# Side-chain changes in a minibinder against aldehyde-activating protein

The target is the aldehyde-activating protein from Roseomonas gilardii.

Target sequence: MTILSLEGGCACGALRYAVAGRPFHASLCHCIDCRRAMGASPVAWFSLRPEEFRLLRGRMREFRSSAPVRRGFCADCGTGLTFRGETTPDEIDIATATLDDPAAVAPELHLWTSQALPWALAEDGLPRCRRGRGQD

Starting binder sequence: GLSFEELYKIFMKIFNKYAKDYQKQYKLEQKVKEDGDDSPEIQEQIKIYKKRLAEMKAEMQEIIAEMNAQ

Folding the sequences together gives this model.
């Protein structure tokens, strides 16, 4: 488990962020909600504590995708950046692909493979959960 | 030497200041772009901020290396 300090941003360049700490829960999520929110499947995420994520410039808008879930995206270009659940207030999820160096935080497992697209579930040897973390 | 916890506290203090100073520097650059105010004084302020940001980034990397070595 390595402490990292990384930067990333949106497609248009208006939004930049910095993250720092030991990433956890690095995953590839195949769920329908992530697929529709990001226009892609699977979506790579990793978690940090909320204080370990800082905006450097730009504005992030939030979309309440369900009562407890908020998804952050660039106000100018719409790039999806963050996921926060009210039931896990000590975590913020960051979209790995928006890092300047996404390979620094490789996924460790697949989530929601029950909803995976038939062409999108890689033969990569990673563990697979049919639903959420710790669920079959 | 400092403990992991002491190093992490120092790191987070620098990380927070880095983010705040980045925002200040960027806001100043945007003011130059919007107002056309590129006086020598403002350009010097921007250079000082950029140097400070680079120094803080280097400091964070050194502390990270020390934390990861433990």
């Amino acid at each position: 488990m390595t402490i990292l300090s990384l930067e990333g941003g949106c497609a248009c360049g208006a939004l930049r962020y910095a993250v720092a700490g030991r990433p956890f829960h690095a995953s590839l999520c195949h769920c329908i909600d992530c697929r529709r929110a990001m226009g892609a499947s699977p979506v790579a995420w990793f978690s940090l504590r909320p204080e370990e994520f800082r905006l450097l410039r730009g504005r992030m808008r939030e979309f309440r995708s369900s009562a407890p879930v908020r998804r952050g995206f660039c106000a100018d270009c719409g790039t999806g950046l963050t996921f926060r659940g009210e039931t896990t207030p000590d975590e913020i999820d960051i979209a790995t692909a928006t890092l300047d160096d996404p390979a620094a935080v490789a996924p460790e497992l697949h989530l929601w493979t029950s909803q995976a697209l038939p062409w999108a579930l890689a033969e990569d040897g990673l563990p697979r959960c049919r639903r959420g973390r710790g669920q079959d | 030497g400092l403990s992991f916890e002491e190093l992490y506290k120092i790191f987070m203090k620098i990380f927070n200041k880095y983010a705040k100073d980045y925002q200040k520097q960027y806001k100043l650059e945007q003011k130059v772009k919007e107002d056309g105010d590129d006086s020598p004084e403002i350009q010097e302020q921007i250079k000082i901020y950029k140097k400070r940001l680079a120094e803080m980034k280097a400091e964070m990397q050194e502390i990270i290396a020390e934390m990861n070595a433990q």

All structures and shifts in binding described here are computed predictions, and none has been checked by experiment.

## A19V and K20E

The variant carrying A19V and K20E is predicted to bind more tightly than the starting design. On binder helix 1, A19 touches only target R54, whereas valine also reaches target L56. K20E trades a marginal contact with R54 for no lasting contact. Fuller nonpolar packing and less positive charge near the arginine could both contribute. The two changes are carried forward, and this variant becomes the baseline for comparison.

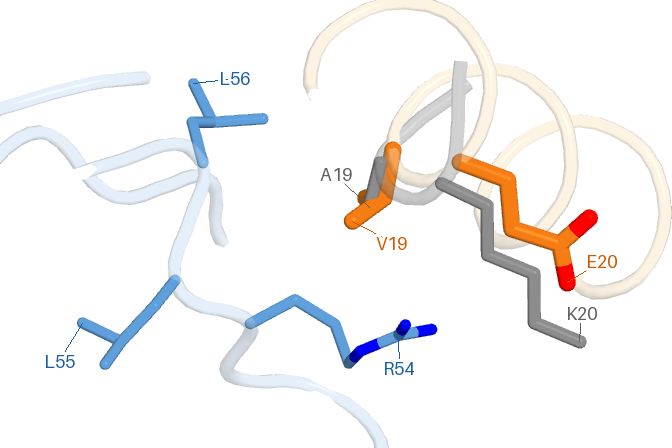
A19V and K20E beside target R54, L55 and L56, with old side chains in gray, new ones in orange and target residues in blue. Each close-up shows one of several predicted models, with close polar atoms joined by dashes; the discussion ignores those that don't recur across predictions.

## F11Y and F15R

Together, F11Y and F15R are computed to be strongly unfavorable. In the baseline, binder F11 rests on target I3, S5 and A20, while binder F15 covers target A18, V19, A20, E52 and R54. The variant cannot be placed reliably on the target, so its contacts are unknown. A plausible cost is forcing a charged arginine onto a partly nonpolar patch beside target R54.

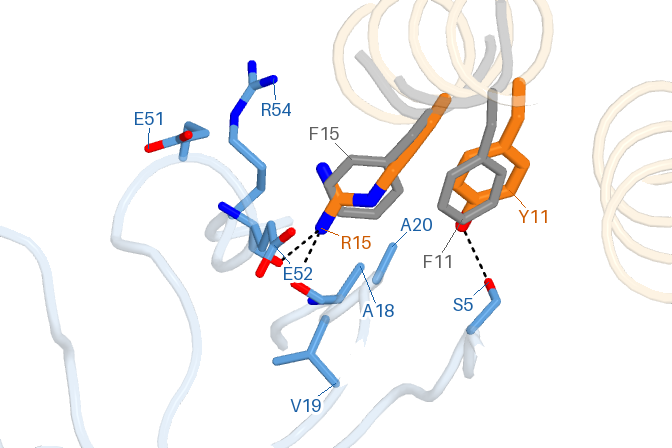
F11Y and F15R with target S5, A18, V19, A20, E51, E52 and R54.

## V19I and Q23G

With V19I and Q23G, the design is expected to be a much weaker binder. Binder Q23 hydrogen-bonds to the backbone of target L55 and lies against target L56; glycine loses the bond and only grazes L56. Isoleucine at binder position 19 keeps target R54 but also loses L56, although binder Y18 gains that contact. Glycine may additionally loosen helix 1.

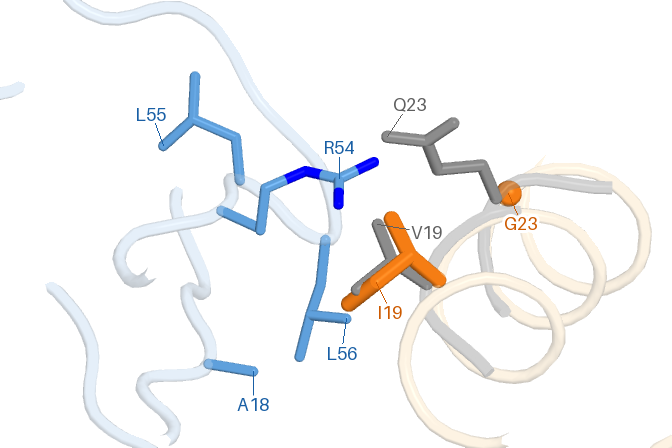
V19I and Q23G near target A18, R54, L55 and L56.

## F4R and N16D

The combination of F4R and N16D is inferior to the baseline by the score. Near the start of helix 1, binder F4 lies against target I3, whereas arginine loses that contact and sits close to the positively charged target R22. N16D turns a hydrogen bond with target R54 into a salt bridge. Repulsion and lost packing appear to outweigh any benefit from the new ion pair.

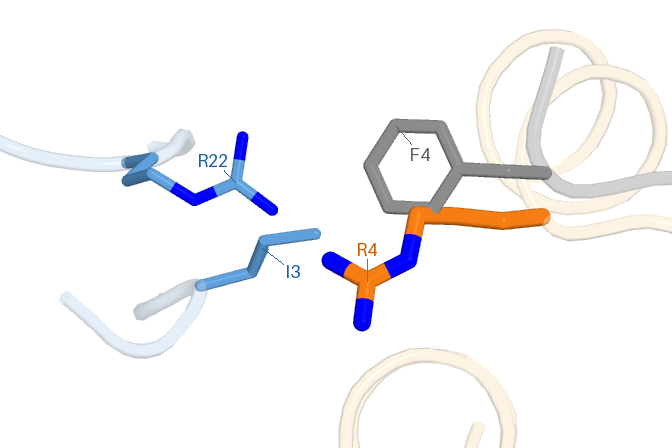
F4R alongside target I3 and R22.

## F15L and Q23H

A variant with F15L and Q23H is predicted to bind far more weakly. Leucine only brushes target A20 and R54, giving up the broad coverage of the phenylalanine ring. Histidine preserves both the hydrogen bond to the target L55 backbone and the contact with target L56. This points to binder position 15 as the likelier cause, though neither change is tested alone.

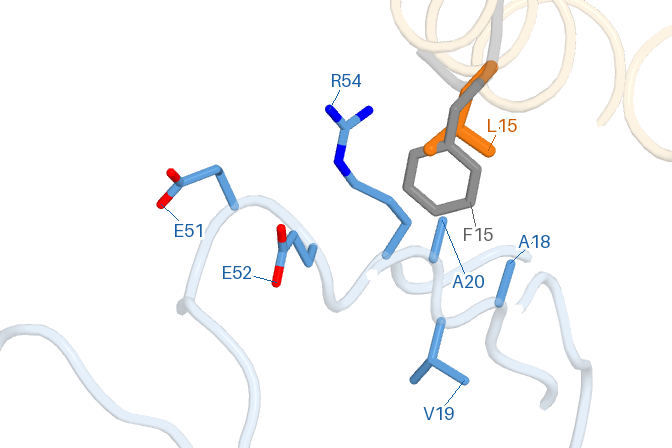
F15L facing target A18, V19, A20, E51, E52 and R54.

## Y22E and I64V

Introducing Y22E and I64V is computed to be unfavorable. Glutamate at binder position 22 still touches target L56 and replaces the ring's packing against target R57 with a salt bridge. On helix 2, binder I64 spans target I3, L4 and S5, but the shorter valine reaches only I3. The salt bridge apparently does not repay the packing lost at the two sites.

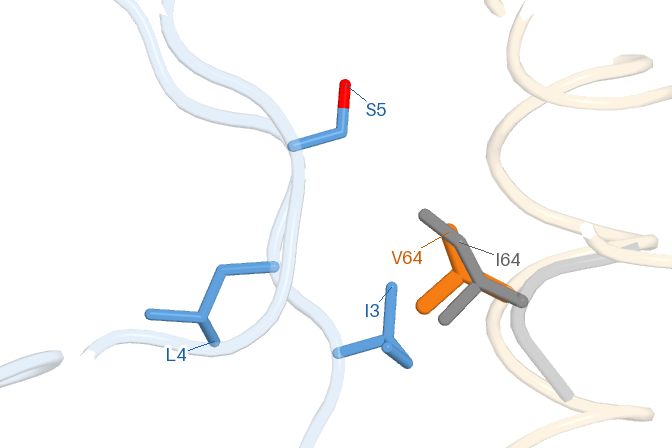
I64V next to target I3, L4 and S5.

## Y8V and Y18F

Y8V and Y18F yield what is expected to be a weaker binder. Each removes a hydrogen bond from a helix 1 tyrosine to a glutamate: binder Y8 to target E52, and binder Y18 to target E7. Valine makes no persistent contact, and phenylalanine only skims target E7 and L56. Hydroxyl groups pair well with carboxylates, so one or both bonds probably matter.

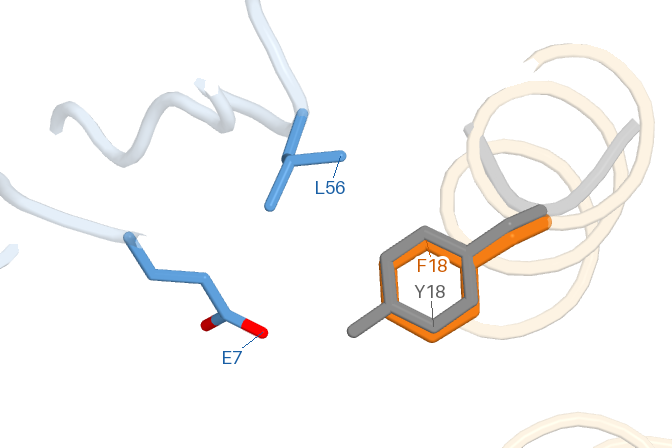
Y18F with target E7 and L56.

## F11L and I63L

The variant with F11L and I63L is superior by the score. Binder F11 lies against target I3, S5 and A20, while leucine retains only a glancing contact with I3. Binder position 63, on helix 2, has no stable target contact before or after. The contacts do not explain the gain, which might arise from packing within the binder. Both changes enter the baseline.

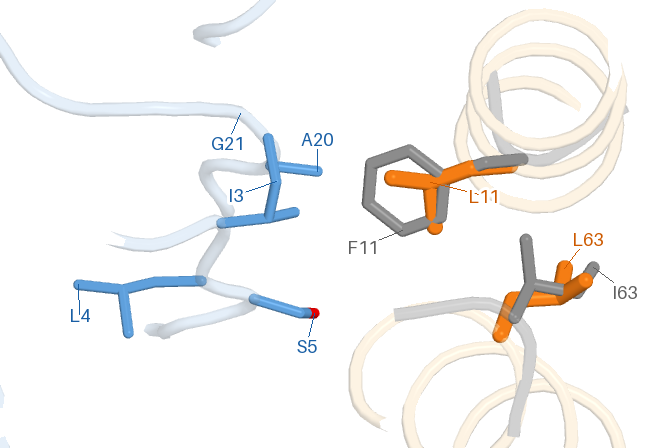
F11L and I63L shown with target I3, L4, S5, A20 and G21.

## V32I and E44A

V32I and E44A leave predicted binding essentially level with the new baseline. Binder position 32 lies on helix 1 and position 44 on helix 2, and neither engages the target with either side chain. The changes are not retained.

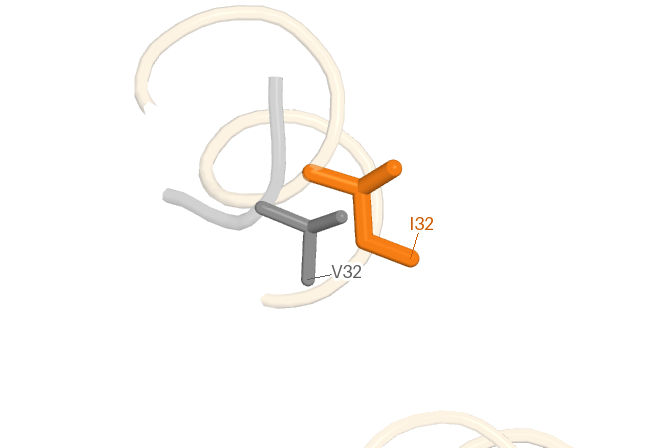
V32I, with no target residue near enough to draw.

## Y26H and K47A

Pairing Y26H with K47A is computed to be roughly neutral. Histidine at binder position 26 rests against target R57 as tyrosine does, suggesting that a smaller ring suffices. Binder position 47 on helix 2 has no regular partner on the target in either form. The baseline stands.

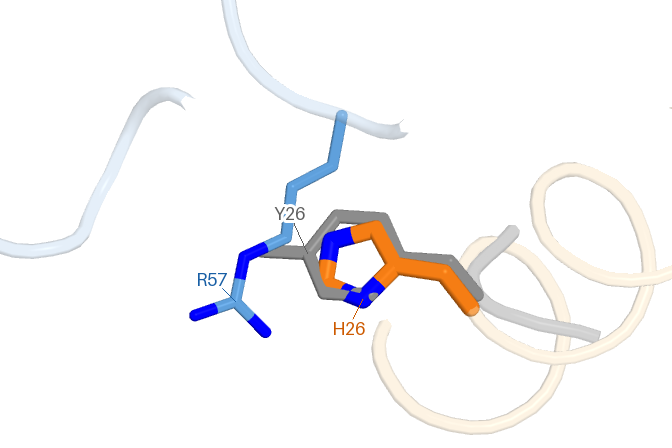
Y26H beside target R57.

## Q43R and R52K

With Q43R and R52K, the design is expected to bind about as well as the baseline. Both binder positions are on helix 2 and lack sustained target contacts, so the added positive charge finds no partner across the interface. Neither change is kept.

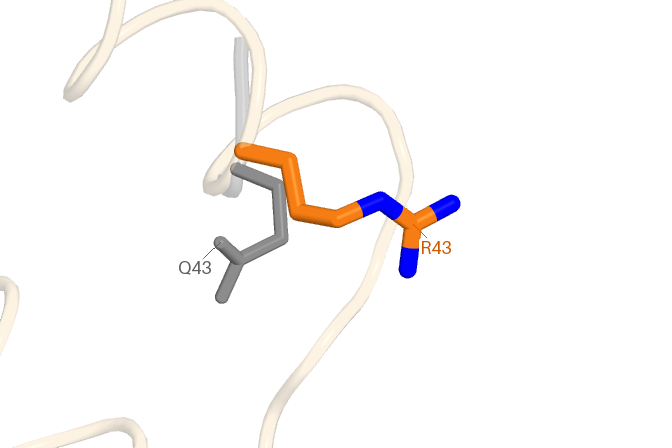
Q43R, with no target residue within drawing range.

## E6Q and E44A

The E6Q and E44A variant is comparable to the baseline by the score and is not adopted. It removes a negative charge from each binder helix, but neither the glutamates nor their replacements hold a contact with the target.

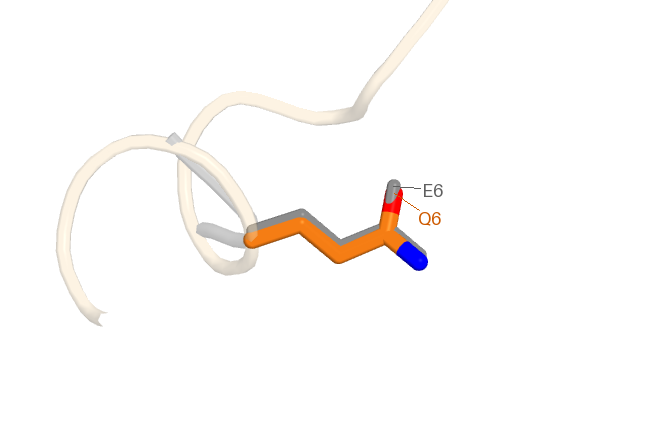
E6Q, with the target too distant to appear.

## I10L and Y26H

Little difference in binding is predicted for I10L with Y26H. Binder position 10 remains outside the interface, and histidine again maintains the contact with target R57. This supports the view that the tyrosine hydroxyl at binder position 26 is dispensable. The baseline is unchanged.

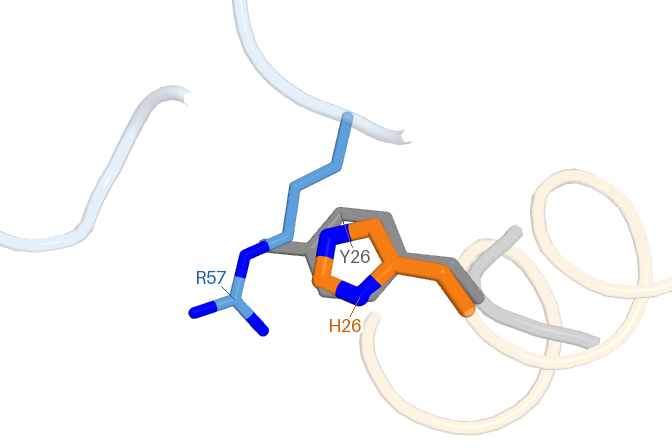
Y26H shown against target R57.

## D37E and M56L

The variant bearing D37E and M56L is predicted to bind more weakly. Binder position 37 lies in a loop and position 56 on helix 2, and neither contacts the target consistently before or after. The interface offers no explanation; an effect on the binder's own conformation is possible.

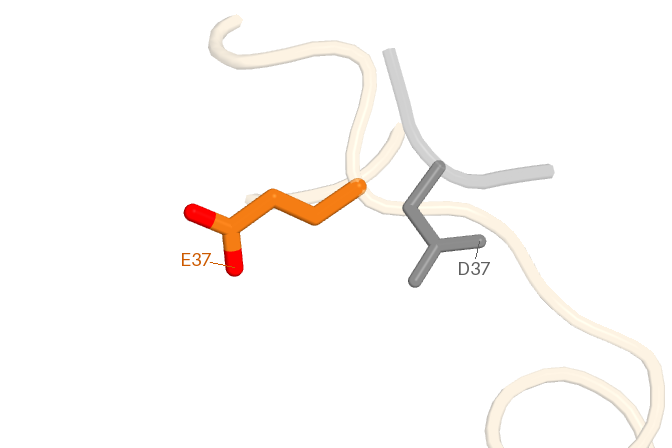
D37E, with no target residue close enough to show.

## E34R and M67L

E34R and M67L together are computed to make no appreciable difference. Leucine near the end of binder helix 2 takes over the methionine's contact with target I3, which binder Y8 now also touches. Binder position 34 stays out of the interface. Either nonpolar side chain seems adequate at position 67, and the baseline is retained.

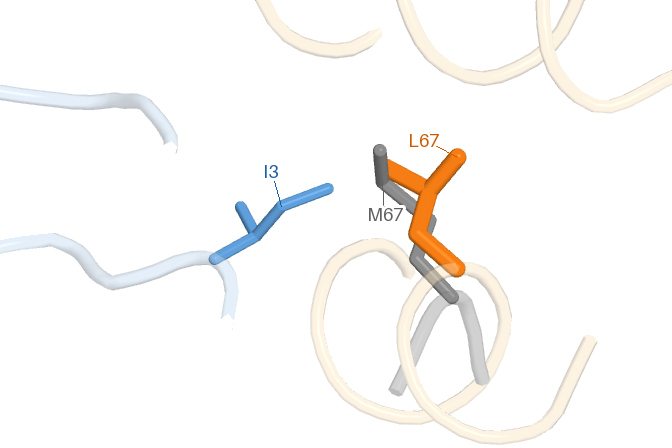
M67L next to target I3.

## F4M and L11Y

A weaker binder is expected from F4M and L11Y. Methionine keeps little of the packing that binder F4 makes against target I3. Tyrosine at binder position 11 reaches further than leucine, touching target S5 and A20 and hydrogen-bonding to the target L4 backbone. Either the loss at position 4 outweighs these additions, or an aromatic ring at position 11 carries its own cost, which would agree with the earlier F11L and F11Y variants.

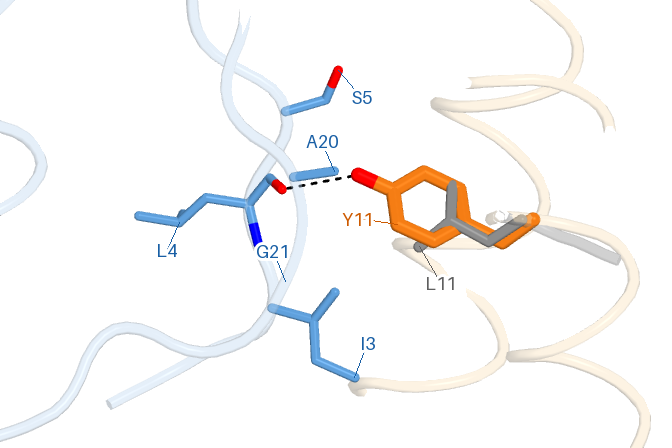
L11Y among target I3, L4, S5, A20 and G21.

## M12N and M67Y

By the score, M12N with M67Y is inferior. Binder M12 lies along E51 and E52 in a target helix, and the shorter, polar asparagine loses both. Tyrosine at binder position 67 still meets target I3. Neighboring contacts shift: binder F15 loses target E52, for example, while binder F4 gains target R22. Lost methionine packing is a reasonable explanation, although the bulkier tyrosine may contribute.

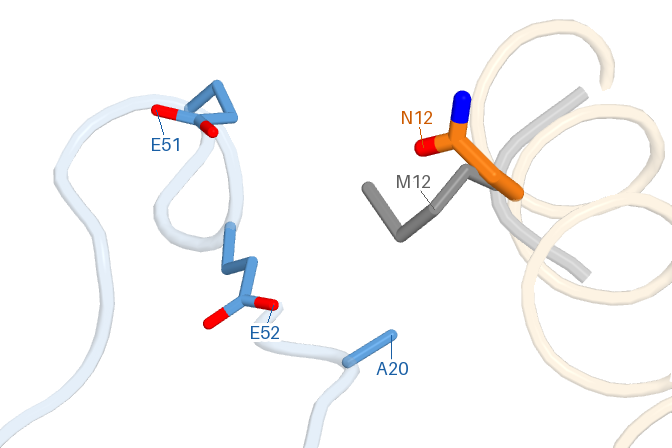
M12N near target A20, E51 and E52.

## N16R and V19L

N16R combined with V19L is computed to be highly unfavorable. Binder N16 hydrogen-bonds to target R54, whereas arginine brings a second positive charge close to it. Leucine at binder position 19 retains the contacts with target R54 and L56. Repulsion is the likelier cause, but a poor fit for side chains larger than valine remains possible, as with V19I.

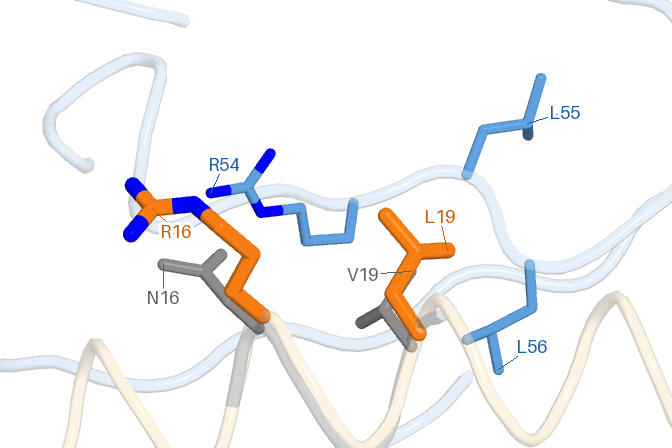
N16R and V19L beside target R54, L55 and L56.

## Y22H and Y26V

The variant with Y22H and Y26V is predicted to bind about as tightly as the baseline. Histidine at binder position 22 keeps target L56 but loses target R57, while valine at binder position 26 still reaches R57. Neither tyrosine appears essential, and the changes are not carried forward.

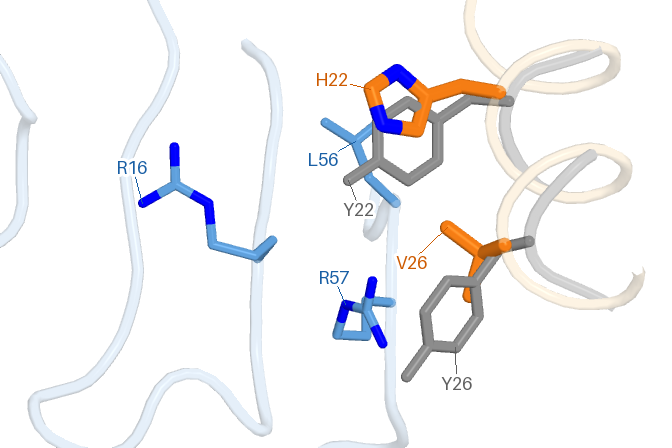
Y22H and Y26V with target R16, L56 and R57.

## The design with F11L, A19V, K20E and I63L

The best design overall carries F11L, A19V, K20E and I63L. It is predicted to bind more tightly than the starting design, and its interface is modelled with confidence.

Final binder sequence: GLSFEELYKILMKIFNKYVEDYQKQYKLEQKVKEDGDDSPEIQEQIKIYKKRLAEMKAEMQELIAEMNAQ

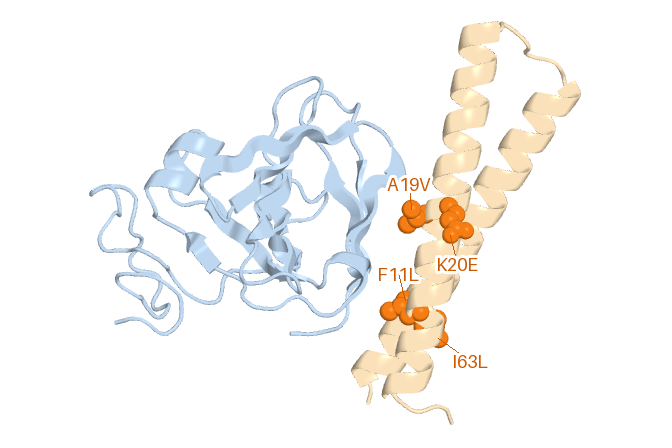
The final complex, with the target in pale blue, the binder in pale orange and side chains that differ from the start as orange spheres.

## What the predictions favor

Because the changes come in pairs, preferences at single positions are inferences. The predictions favor a binder whose helix 1 places phenylalanine at position 15 across target A18, V19, A20, E52 and R54. Beside it, valine suits binder position 19 against target R54 and L56, and methionine suits position 12 against target E51 and E52. A second nonpolar cluster surrounds target I3, with binder F4, I64 and either methionine or leucine at 67. Leucine appears preferable to an aromatic ring at binder position 11, despite making less contact.

Polar contacts frame this packing. The favored designs keep hydrogen bonds from binder Y8 and Y18 to target E52 and E7, from binder N16 to target R54, and from binder Q23 to the target L55 backbone. Binder K57 forms a salt bridge with target E7, and binder N68 bonds to the target I3 backbone, although neither is varied. Binder positions 22 and 26 tolerate smaller uncharged side chains.

The predictions argue against arginine near target R54 or R22, against replacing binder F15, against glycine at binder position 23, and against trimming the side chains at 4, 8, 12 and 64. An added salt bridge or hydrogen bond does not improve predicted binding in any of the variants that also give up nonpolar packing.